Mutating an antibody Fv against a DUF4428 domain-containing protein

Target, DUF4428 domain-containing protein: MRKVYCDYCGRQAEYVDSKVIYGKSYGMMYLCRNCMAYVGVHKGTDKPLGRLANAELRCWKKRAHAVFDPLWQRGRFRGHRNAAYGWLAQKMGLPVEQTHIGMFDVAQCRKAIHIIENETRGGSSHG

Starting Fv, numbered sequentially along each chain: VH: QVQLVESGGGVVQPGRSLRLSCAASGFSFIFLSMHWVRQTPDRGLEWVAIIKEGSSKTFYADSVKGRFTISRDNYKNTLYLQMNSLRAEDTAVYFCAREYRFLESDTPLDYWGQGTLVTVSS VL: DIQMTQSPSTLSASVGDRVTITCRASQSGYIEVAWYQQKPGKAPKLLIYKASNLYTGVPSRFSGSGSGTEFTLTISGLQPDDFVTYYCLQNYLRWTFGQGTKVEIK

Backbone model:
Amino acid sequence: MRKVYCDYCGRQAEYVDSKVIYGKSYGMMYLCRNCMAYVGVHKGTDKPLGRLANAELRCWKKRAHAVFDPLWQRGRFRGHRNAAYGWLAQKMGLPVEQTHIGMFDVAQCRKAIHIIENETRGGSSHG
Amino acid sequence: QVQLVESGGGVVQPGRSLRLSCAASGFSFIFLSMHWVRQTPDRGLEWVAIIKEGSSKTFYADSVKGRFTISRDNYKNTLYLQMNSLRAEDTAVYFCAREYRFLESDTPLDYWGQGTLVTVSS
Amino acid sequence: DIQMTQSPSTLSASVGDRVTITCRASQSGYIEVAWYQQKPGKAPKLLIYKASNLYTGVPSRFSGSGSGTEFTLTISGLQPDDFVTYYCLQNYLRWTFGQGTKVEIK
């Protein structure tokens, strides 16, 4: 059985149906009740998508999506989500296969936001 | 079964106060951000306030800021709205709603209560 | 704040029709849009989130699309229970509802 540990307190996370949080199942997850942190799994597996995320990290991920997603929705990478992530991976010094905002920790989210805002601000200064 | 039940509505005079409650069941309340949304026949749906999951962070619509206070009791699984200095324009059906968030940073309001009517009239 | 302008205010249609409701944001930037159905005397029900994702348990005749500042809800093959009111919601950092669209039987 795969053992997953909370990145905040080091205790073993519970492998549970997300129904225990939401009252309705949205899939399986690893949950740390002590830190109120969790992470989902890859489809059809018990492999965690990344580190467990508490409320702070989940908020930072939303902020990271807010600056990143426009780049491939209508910006310089329009229609090319994989290219946008390839660019971000290069800027962050991360492997492309590990570069998805859903996998980031707080430091990575903050770094991504900083990189993207600097690039976008320079490119979007003409109102 | 996810359930949200509002209470505490009624008829009050302008300038008075009222406290609304929302009892939550069927889910782990402390893990979710909670909202109040109000509705009138002529203005439709209007967001009022949010209290964030696992924190005391709150945000308010400009129309109620300084007069309304959202709070939560995570042991009682209950959301509150303290409404002070009530005005005629605060007359509405008040809904509590929960914010859905799982793997992505999606934040729709996926479950709502049935609402409680607040009437402010002189 | 981002304003959401919903159109039309009222829409007349027949059972089986395909209808489209539009929401337009007042400014560009990152926007998350959800769509709600509300029957008289009932709370709103979530249909679509993040512009195009069908909420679990919602019939597939409902679909959403759009990006940038313009978003649409499409109902393909209207059923008798669909002649009710629909709202869009912008739900990123702020929560702003459209004015609503009442779908009426012709």
């Amino acid at each position: 059985m795969r053992k997953v540990y909370c990145d905040y307190c080091g205790r073993q996370a519970e492998y549970v149906d997300s129904k225990v949080i939401y009252g309705k199942s949205y899939g399986m997850m690893y949950l740390c009740r002590n830190c109120m942190a969790y992470v989902g799994v890859h489809k059809g597996t018990d492999k965690p998508l990344g580190r467990l995320a508490n409320a702070e990290l989940r908020c930072w991920k939303k902020r990271a999506h807010a600056v990143f997603d426009p780049l491939w929705q209508r910006g310089r990478f329009r229609g090319h989500r994989n290219a946008a992530y390839g660019w971000l991976a290069q800027k962050m010094g991360l492997p492309v296969e590990q570069t998805h905002i859903g996998m980031f920790d707080v430091a990575q989210c903050r770094k991504a936001i900083h990189i993207i805002e600097n690039e976008t601000r320079g490119g979007s200064s003409h109102g | 079964q996810v359930q949200l039940v509002e209470s505490g509505g009624g008829v009050v005079q302008p300038g008075r106060s009222l406290r609304l409650s929302c009892a939550a069941s069927g889910f782990s309340f402390i893990f979710l951000s909670m909202h109040w949304v109000r509705q009138t026949p002529d203005r439709g749906l209007e967001w009022v306030a949010i209290i964030k999951e696992g924190s005391s962070k709150t945000f308010y619509a400009d129309s109620v800021k300084g007069r309304f206070t959202i709070s939560r009791d995570n042991y009682k699984n209950t959301l509150y709205l303290q409404m002070n200095s009530l005005r005629a324009e605060d007359t509405a059906v008040y809904f509590c709603a929960r914010e859905y968030r799982f793997l992505e940073s999606d934040t729709p309001l996926d479950y709502w209560g049935q609402g409680t009517l607040v009437t402010v009239s002189s | 704040d981002i304003q959401m302008t919903q159109s039309p205010s009222t829409l007349s249609a027949s059972v089986g029709d395909r209808v489209t409701i539009t929401c337009r944001a007042s400014q560009s930037g990152y926007i998350e849009v959800a769509w709600y159905q509300q029957k008289p005397g009932k709370a709103p029900k979530l249909l679509i989130y993040k512009a195009s994702n069908l909420y679990t348990g919602v019939p597939s005749r409902f679909s959403g699309s759009g990006s940038g500042t313009e978003f649409t809800l499409t109902i393909s093959g209207l059923q008798p229970d669909d002649f009710v009111t629909y709202y869009c919601l912008q739900n990123y950092l702020r929560w702003t509802f459209g004015q609503g669209t009442k779908v009426e039987i012709k």

Nothing here is assayed; every structure and every effect on binding is a model's prediction.

The first mutant changes heavy-chain phenylalanine 31 to isoleucine, heavy-chain leucine 103 to valine and light-chain tyrosine 30 to leucine. In the starting Fv, our initial reference, Phe31 rests against target Ile21, Leu31, Met36 and Tyr38, Leu103 grazes target Leu49, and Tyr30 lies on target Ala66 and Pro70. In our computational screen, these mutations are predicted to weaken binding greatly. No reliable complex emerges. Smaller side chains may underfill these hydrophobic contacts, though no single mutation can be blamed.

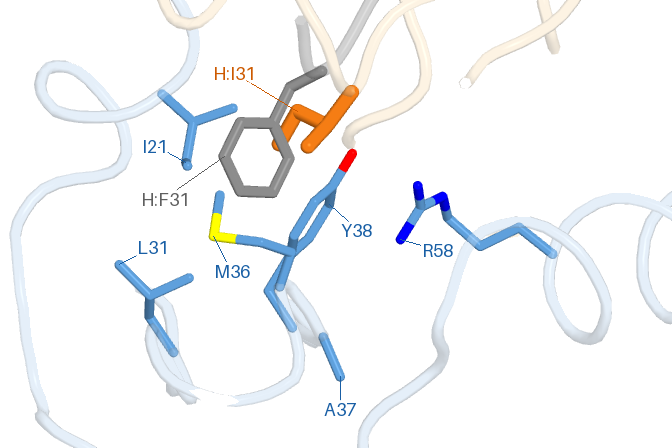
Heavy-chain phenylalanine 31 (gray) to isoleucine (orange), near target Ile21, Leu31, Met36 and Tyr38 (blue). In every panel, a dashed line is a polar contact in that particular model; the discussion ignores those that don't recur across predictions.

Next come heavy-chain tyrosine 100 to lysine and light-chain tyrosine 92 to leucine. Tyr100 contacts target Tyr22 and Tyr26, and Tyr92 contacts target Ala66. Applied to the reference, the pair is predicted to be neutral for binding and is not kept. Both replacements retain those partners, suggesting that aliphatic carbons can stand in for the rings, although heavy-chain Thr107 loses target Lys62.

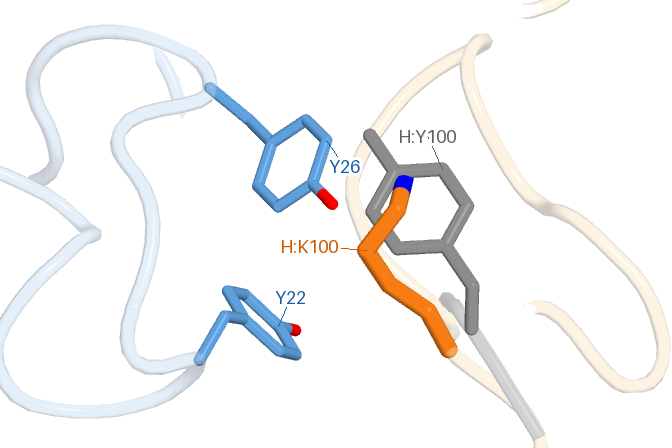
Heavy-chain tyrosine 100 to lysine, beside target Tyr22 and Tyr26.

Heavy-chain serine 105 to tyrosine joins light-chain tyrosine 92 to aspartate and leucine 93 to glycine. Ser105 touches target His65, Tyr92 touches target Ala66, and Leu93 has no consistent partner. The computed verdict is inconsequential, so the reference stands. Tyr105 stays on His65 while Asp92 leaves Ala66, a loss perhaps offset by new light-chain packing on target Tyr26.

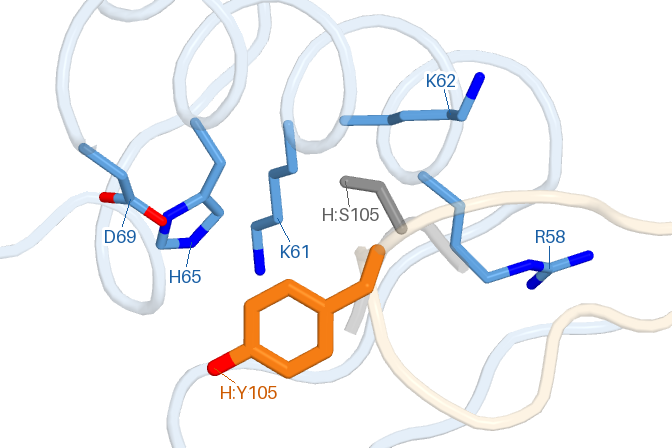
Heavy-chain serine 105 to tyrosine, near target Lys61, Lys62 and His65.

Heavy-chain phenylalanine 27 to aspartate accompanies light-chain tyrosine 55 to tryptophan and tyrosine 92 to methionine. Phe27 leans on target Tyr22, Tyr55 hydrogen-bonds to target Tyr26, and Tyr92 meets target Ala66. This mutant is predicted to hold the target far more loosely than the reference does. Its placement is uncertain; a charge against Tyr22 or a bulkier ring beside Tyr26 could be responsible.

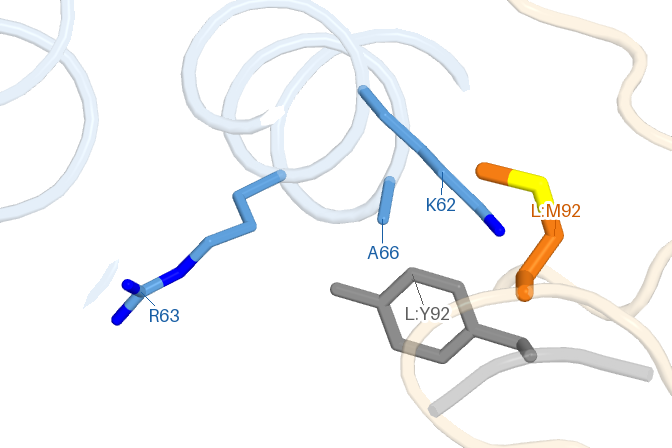
Light-chain tyrosine 92 to methionine, near target Lys62, Arg63 and Ala66.

The next mutations are heavy-chain lysine 52 to glutamate and threonine 107 to serine. Lys52, in CDR-H2, has no stable contact, while Thr107 touches and hydrogen-bonds to target Lys62. The model expects greatly improved binding, and this becomes the reference. Glu52 settles against target Cys59 and forms a salt bridge with target Arg63, whereas Ser107 only brushes Lys62. The charge reversal plausibly suits this basic helix, but neither mutation is tested alone.

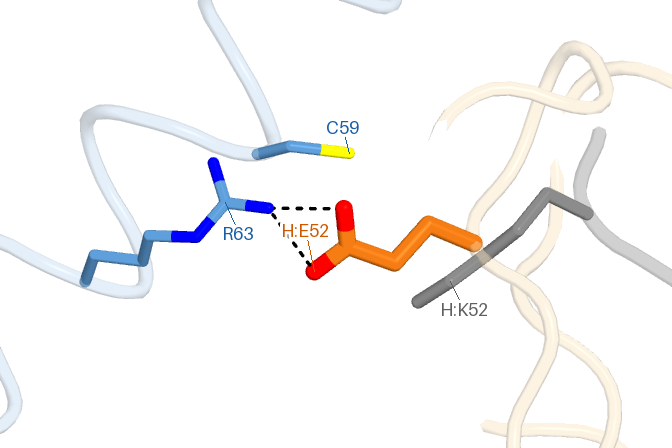
Heavy-chain lysine 52 to glutamate, beside target Cys59 and Arg63.

Heavy-chain serine 28 to leucine and glutamate 104 to aspartate come with light-chain leucine 93 to aspartate. Ser28 touches target Ile21 and shares a backbone hydrogen bond with it. Glu104 salt-bridges target Lys61 and hydrogen-bonds to target His65 and the target Gly102 backbone, while Leu93 lacks a partner. Our screen predicts weaker binding, and the set is dropped. Leu28 preserves its contacts and Asp93 finds none. The shorter Asp104 keeps only Lys61, which may contribute to the loss.

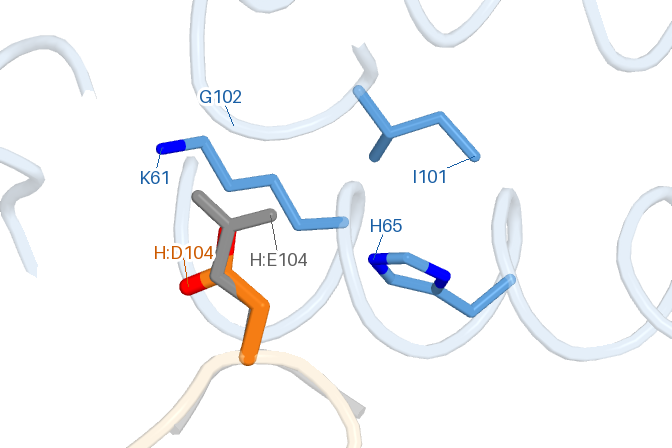
Heavy-chain glutamate 104 to aspartate, near target Lys61, His65 and Gly102.

Heavy-chain proline 108 to phenylalanine alters a CDR-H3 residue with no lasting target contact. The mutation is predicted to be beneficial for binding and joins the reference. Phe108 makes no lasting contact either, but heavy-chain Arg101 gains a hydrogen bond to the backbone of target Arg58, and heavy-chain Phe102 reaches target Tyr38. The effect is probably indirect, with the loop settling differently once the rigid proline is replaced.

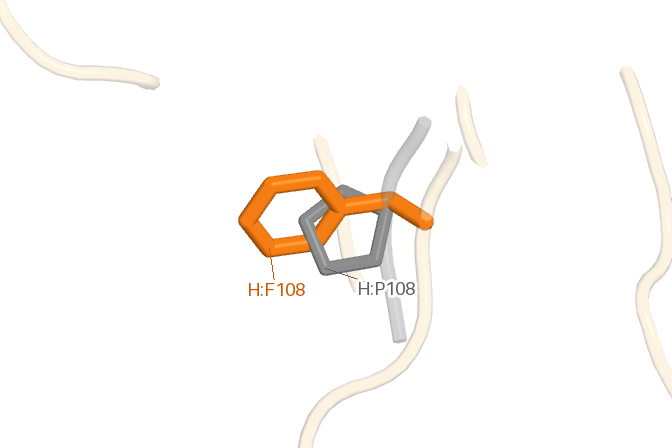
Heavy-chain proline 108 to phenylalanine, with no target residue close enough to draw.

Heavy-chain phenylalanine 102 to serine is paired with light-chain tyrosine 92 to tryptophan. Phe102 nestles among target Ser18, Tyr22, Tyr26, Gly27, Met29, Tyr38 and Gly40; Tyr92 touches target Ala66 and hydrogen-bonds to target Glu117. The modelled verdict is detrimental. Ser102 disengages, and Trp92 retains only Ala66. A small polar residue leaving an aromatic pocket empty is the likeliest cause, though the tryptophan may share it.

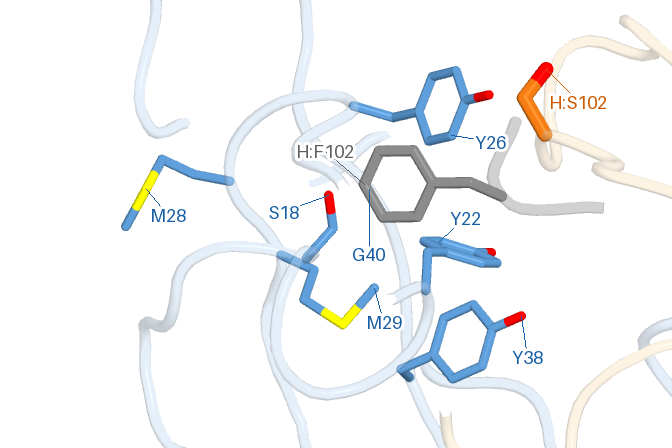
Heavy-chain phenylalanine 102 to serine, among target Tyr22, Tyr26, Met29 and Tyr38.

Heavy-chain tyrosine 100 to arginine and light-chain tyrosine 92 to methionine follow. Tyr100 rests on target Tyr26, and Tyr92 contacts target Ala66 and Glu117. The mutant is expected to grip more loosely than the reference. Arg100 lies against target Tyr22 and Tyr26, Met92 loses Glu117, and light-chain Lys50 loses its salt bridge to target Asp69. Since lysine and leucine are tolerated at these positions in the starting Fv, the cause is unclear.

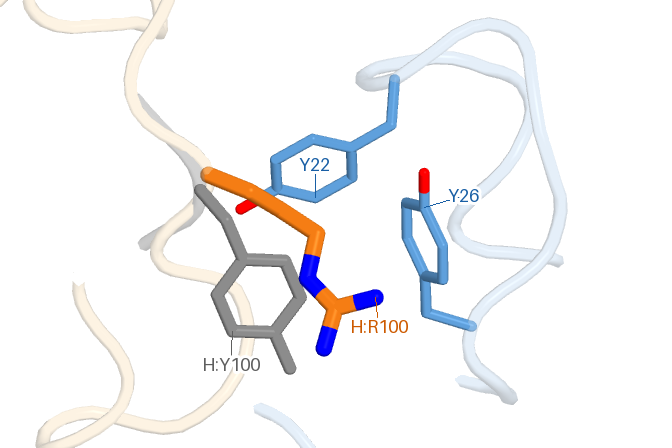
Heavy-chain tyrosine 100 to arginine, beside target Tyr22 and Tyr26.

The heavy chain next takes glutamate 52 to arginine, tyrosine 100 to valine and arginine 101 to glycine. Glu52 pairs with target Arg63, Tyr100 meets target Tyr26, and Arg101 engages target Tyr22, Arg58 and Lys62. Given these mutations, the model expects diminished binding. Val100 contacts Tyr22 and Tyr26, but the Arg63 salt bridge disappears and Gly101 only skims the target. Lost charge pairing and a floppier loop could both matter.

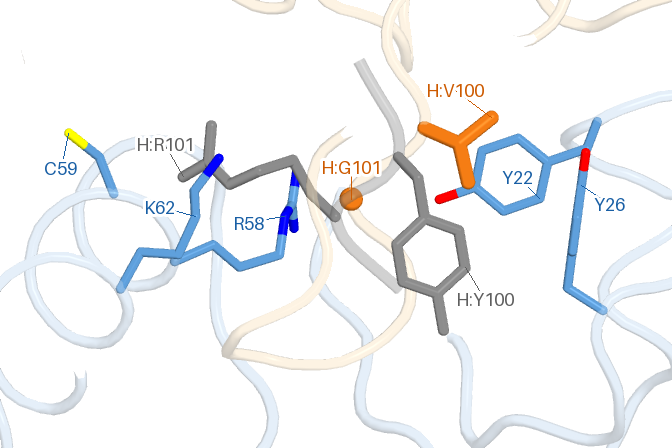
Heavy-chain arginine 101 to glycine and tyrosine 100 to valine, near target Tyr22, Tyr26, Arg58 and Lys62.

Heavy-chain phenylalanine 59 to tyrosine modifies a CDR-H2 ring that grazes target Arg63. In our screen, it is predicted to leave binding essentially unchanged and is not kept. The contact stays marginal, so the added hydroxyl apparently finds no use.

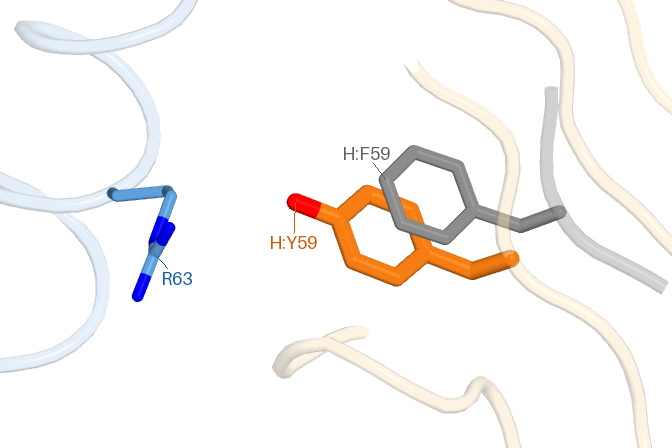
Heavy-chain phenylalanine 59 to tyrosine, beside target Arg63.

Heavy-chain glutamate 99 to glutamine changes a CDR-H3 residue salt-bridged to target Lys62. Applied alone, it is predicted to be detrimental to binding. Gln99 merely brushes target Tyr22, and light-chain Glu32 takes over Lys62. Because glutamine is nearly the same size, the charge at position 99 seems to be what counts.

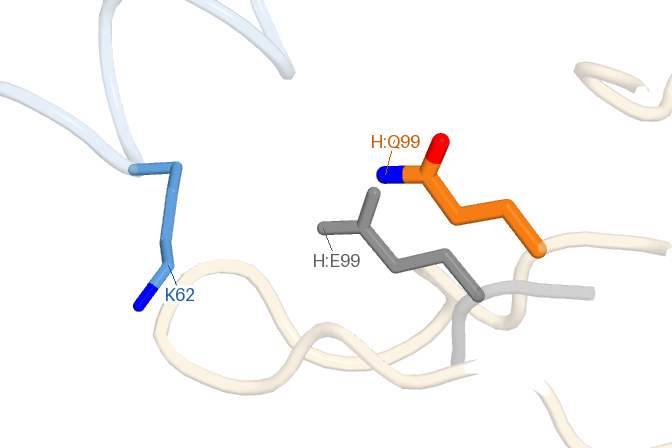
Heavy-chain glutamate 99 to glutamine, beside target Lys62.

Heavy-chain isoleucine 30 to leucine reshapes a CDR-H1 side chain lying against target Met36. The computed verdict is inconsequential, and isoleucine stays. Leu30 makes the same contact, suggesting that either branching pattern fits the flexible methionine.

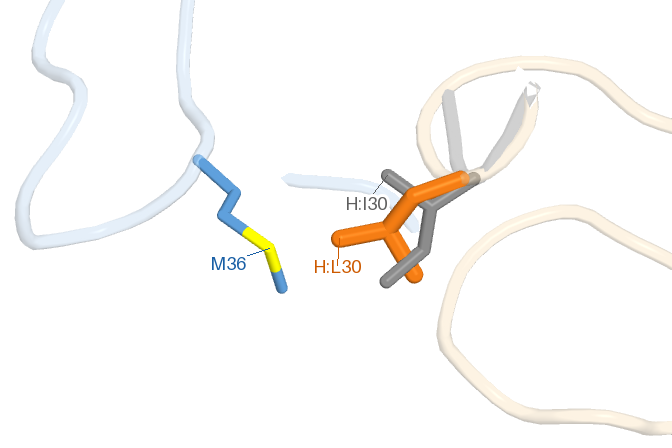
Heavy-chain isoleucine 30 to leucine, beside target Met36.

Heavy-chain glutamate 99 to lysine comes with heavy-chain tyrosine 111 to leucine. Glu99 pairs with target Lys62, and Tyr111 leans on target Lys24. The modelled hold on the target is far looser than the reference's. Both contacts vanish, as does the bridge from heavy-chain Glu52 to target Arg63. Repulsion from Lys62 would fit the glutamine result, although Leu111 may add to the damage.

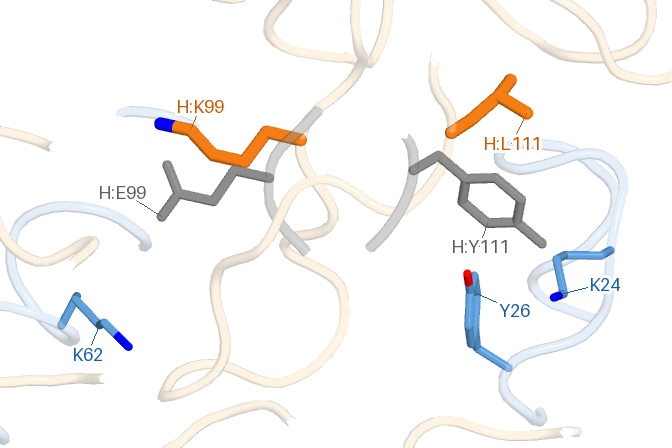
Heavy-chain glutamate 99 to lysine and tyrosine 111 to leucine, near target Lys24, Tyr26 and Lys62.

Heavy-chain serine 28 to leucine and glutamate 104 to aspartate return, now with light-chain asparagine 91 to glutamate. Ser28 contacts target Ile21, Glu104 engages target Lys61, His65 and Gly102, and Asn91 grazes target Lys62. The model expects improved binding, making this the reference. Leu28 adds packing on target Val20, Asp104 keeps Lys61 and His65, and Glu91 has no persistent contact. The light-chain Tyr92 backbone now hydrogen-bonds to Lys62, and light-chain Leu93 reaches target Ala66, so CDR-L3 may have shifted. The contrast with the earlier mutant could reflect Glu91, the absence of light-chain Asp93 or the presence of heavy-chain Phe108.

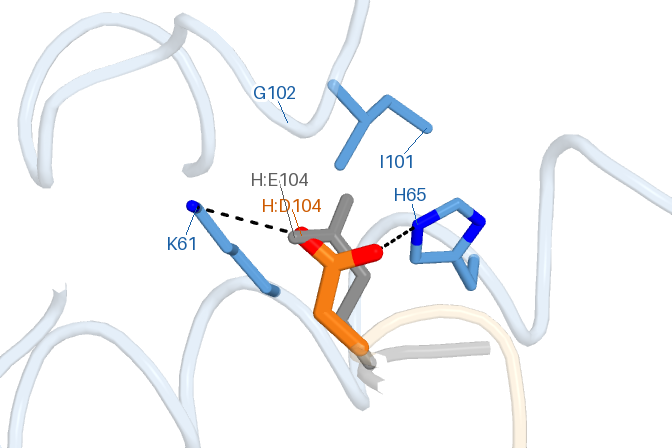
Heavy-chain glutamate 104 to aspartate, with target Lys61, His65, Ile101 and Gly102.

Light-chain tyrosine 92 to phenylalanine alters a residue that touches target His65 and Ala66 and bonds through its backbone to target Lys62. Our screen predicts essentially unchanged binding, and tyrosine stays. Phe92 keeps the backbone bond and rests on Lys62 and Ala66, so the hydroxyl appears dispensable.

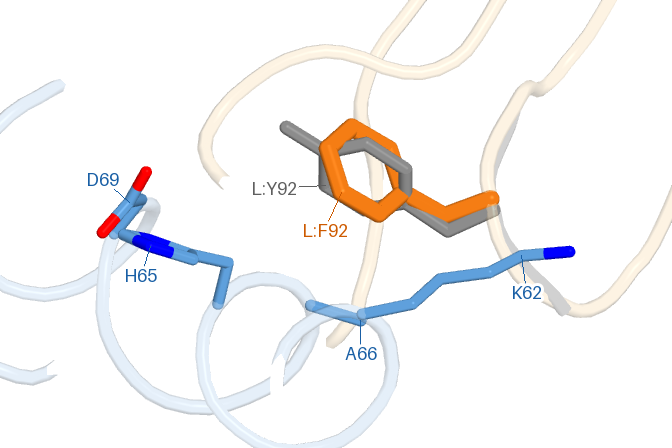
Light-chain tyrosine 92 to phenylalanine, near target Lys62, His65 and Ala66.

The best design, predicted to bind far better than the start, carries heavy-chain Leu28, Glu52, Asp104, Ser107 and Phe108 with light-chain Glu91: VH: QVQLVESGGGVVQPGRSLRLSCAASGFLFIFLSMHWVRQTPDRGLEWVAIIEEGSSKTFYADSVKGRFTISRDNYKNTLYLQMNSLRAEDTAVYFCAREYRFLDSDSFLDYWGQGTLVTVSS VL: DIQMTQSPSTLSASVGDRVTITCRASQSGYIEVAWYQQKPGKAPKLLIYKASNLYTGVPSRFSGSGSGTEFTLTISGLQPDDFVTYYCLQEYLRWTFGQGTKVEIK

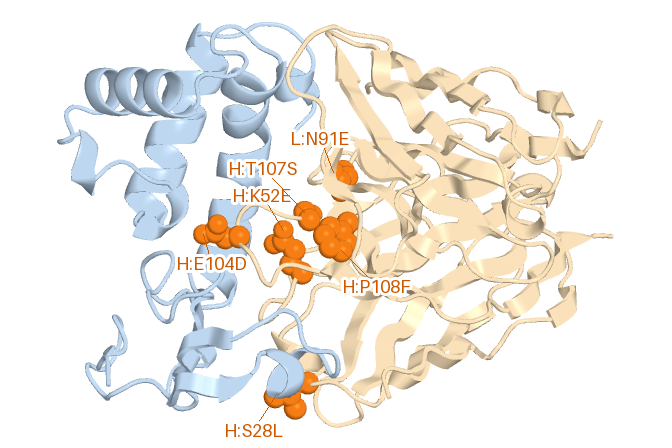
The final complex, with the target pale blue, the binder pale orange and mutated side chains as orange spheres.

The predictions favor aromatic and hydrophobic residues against the target patch around Ile21, Tyr22, Tyr26, Met36 and Tyr38. Heavy-chain Phe27, Phe31 and Phe102 supply the rings, with isoleucine or leucine at position 30. Along the target's basic helix they favor acids: heavy-chain Glu52, Glu53, Glu99 and Asp104 pair with target Arg63, Arg58, Lys62 and Lys61, respectively. They also prefer phenylalanine to proline at heavy-chain 108, while heavy-chain 59 and light-chain 92 accept either phenylalanine or tyrosine. They argue against removing the negative charge at heavy-chain 99 and, on evidence from combined mutations only, against a positive charge at heavy-chain 52, glycine at heavy-chain 101, or smaller or polar replacements for heavy-chain Phe27, Phe31 and Phe102.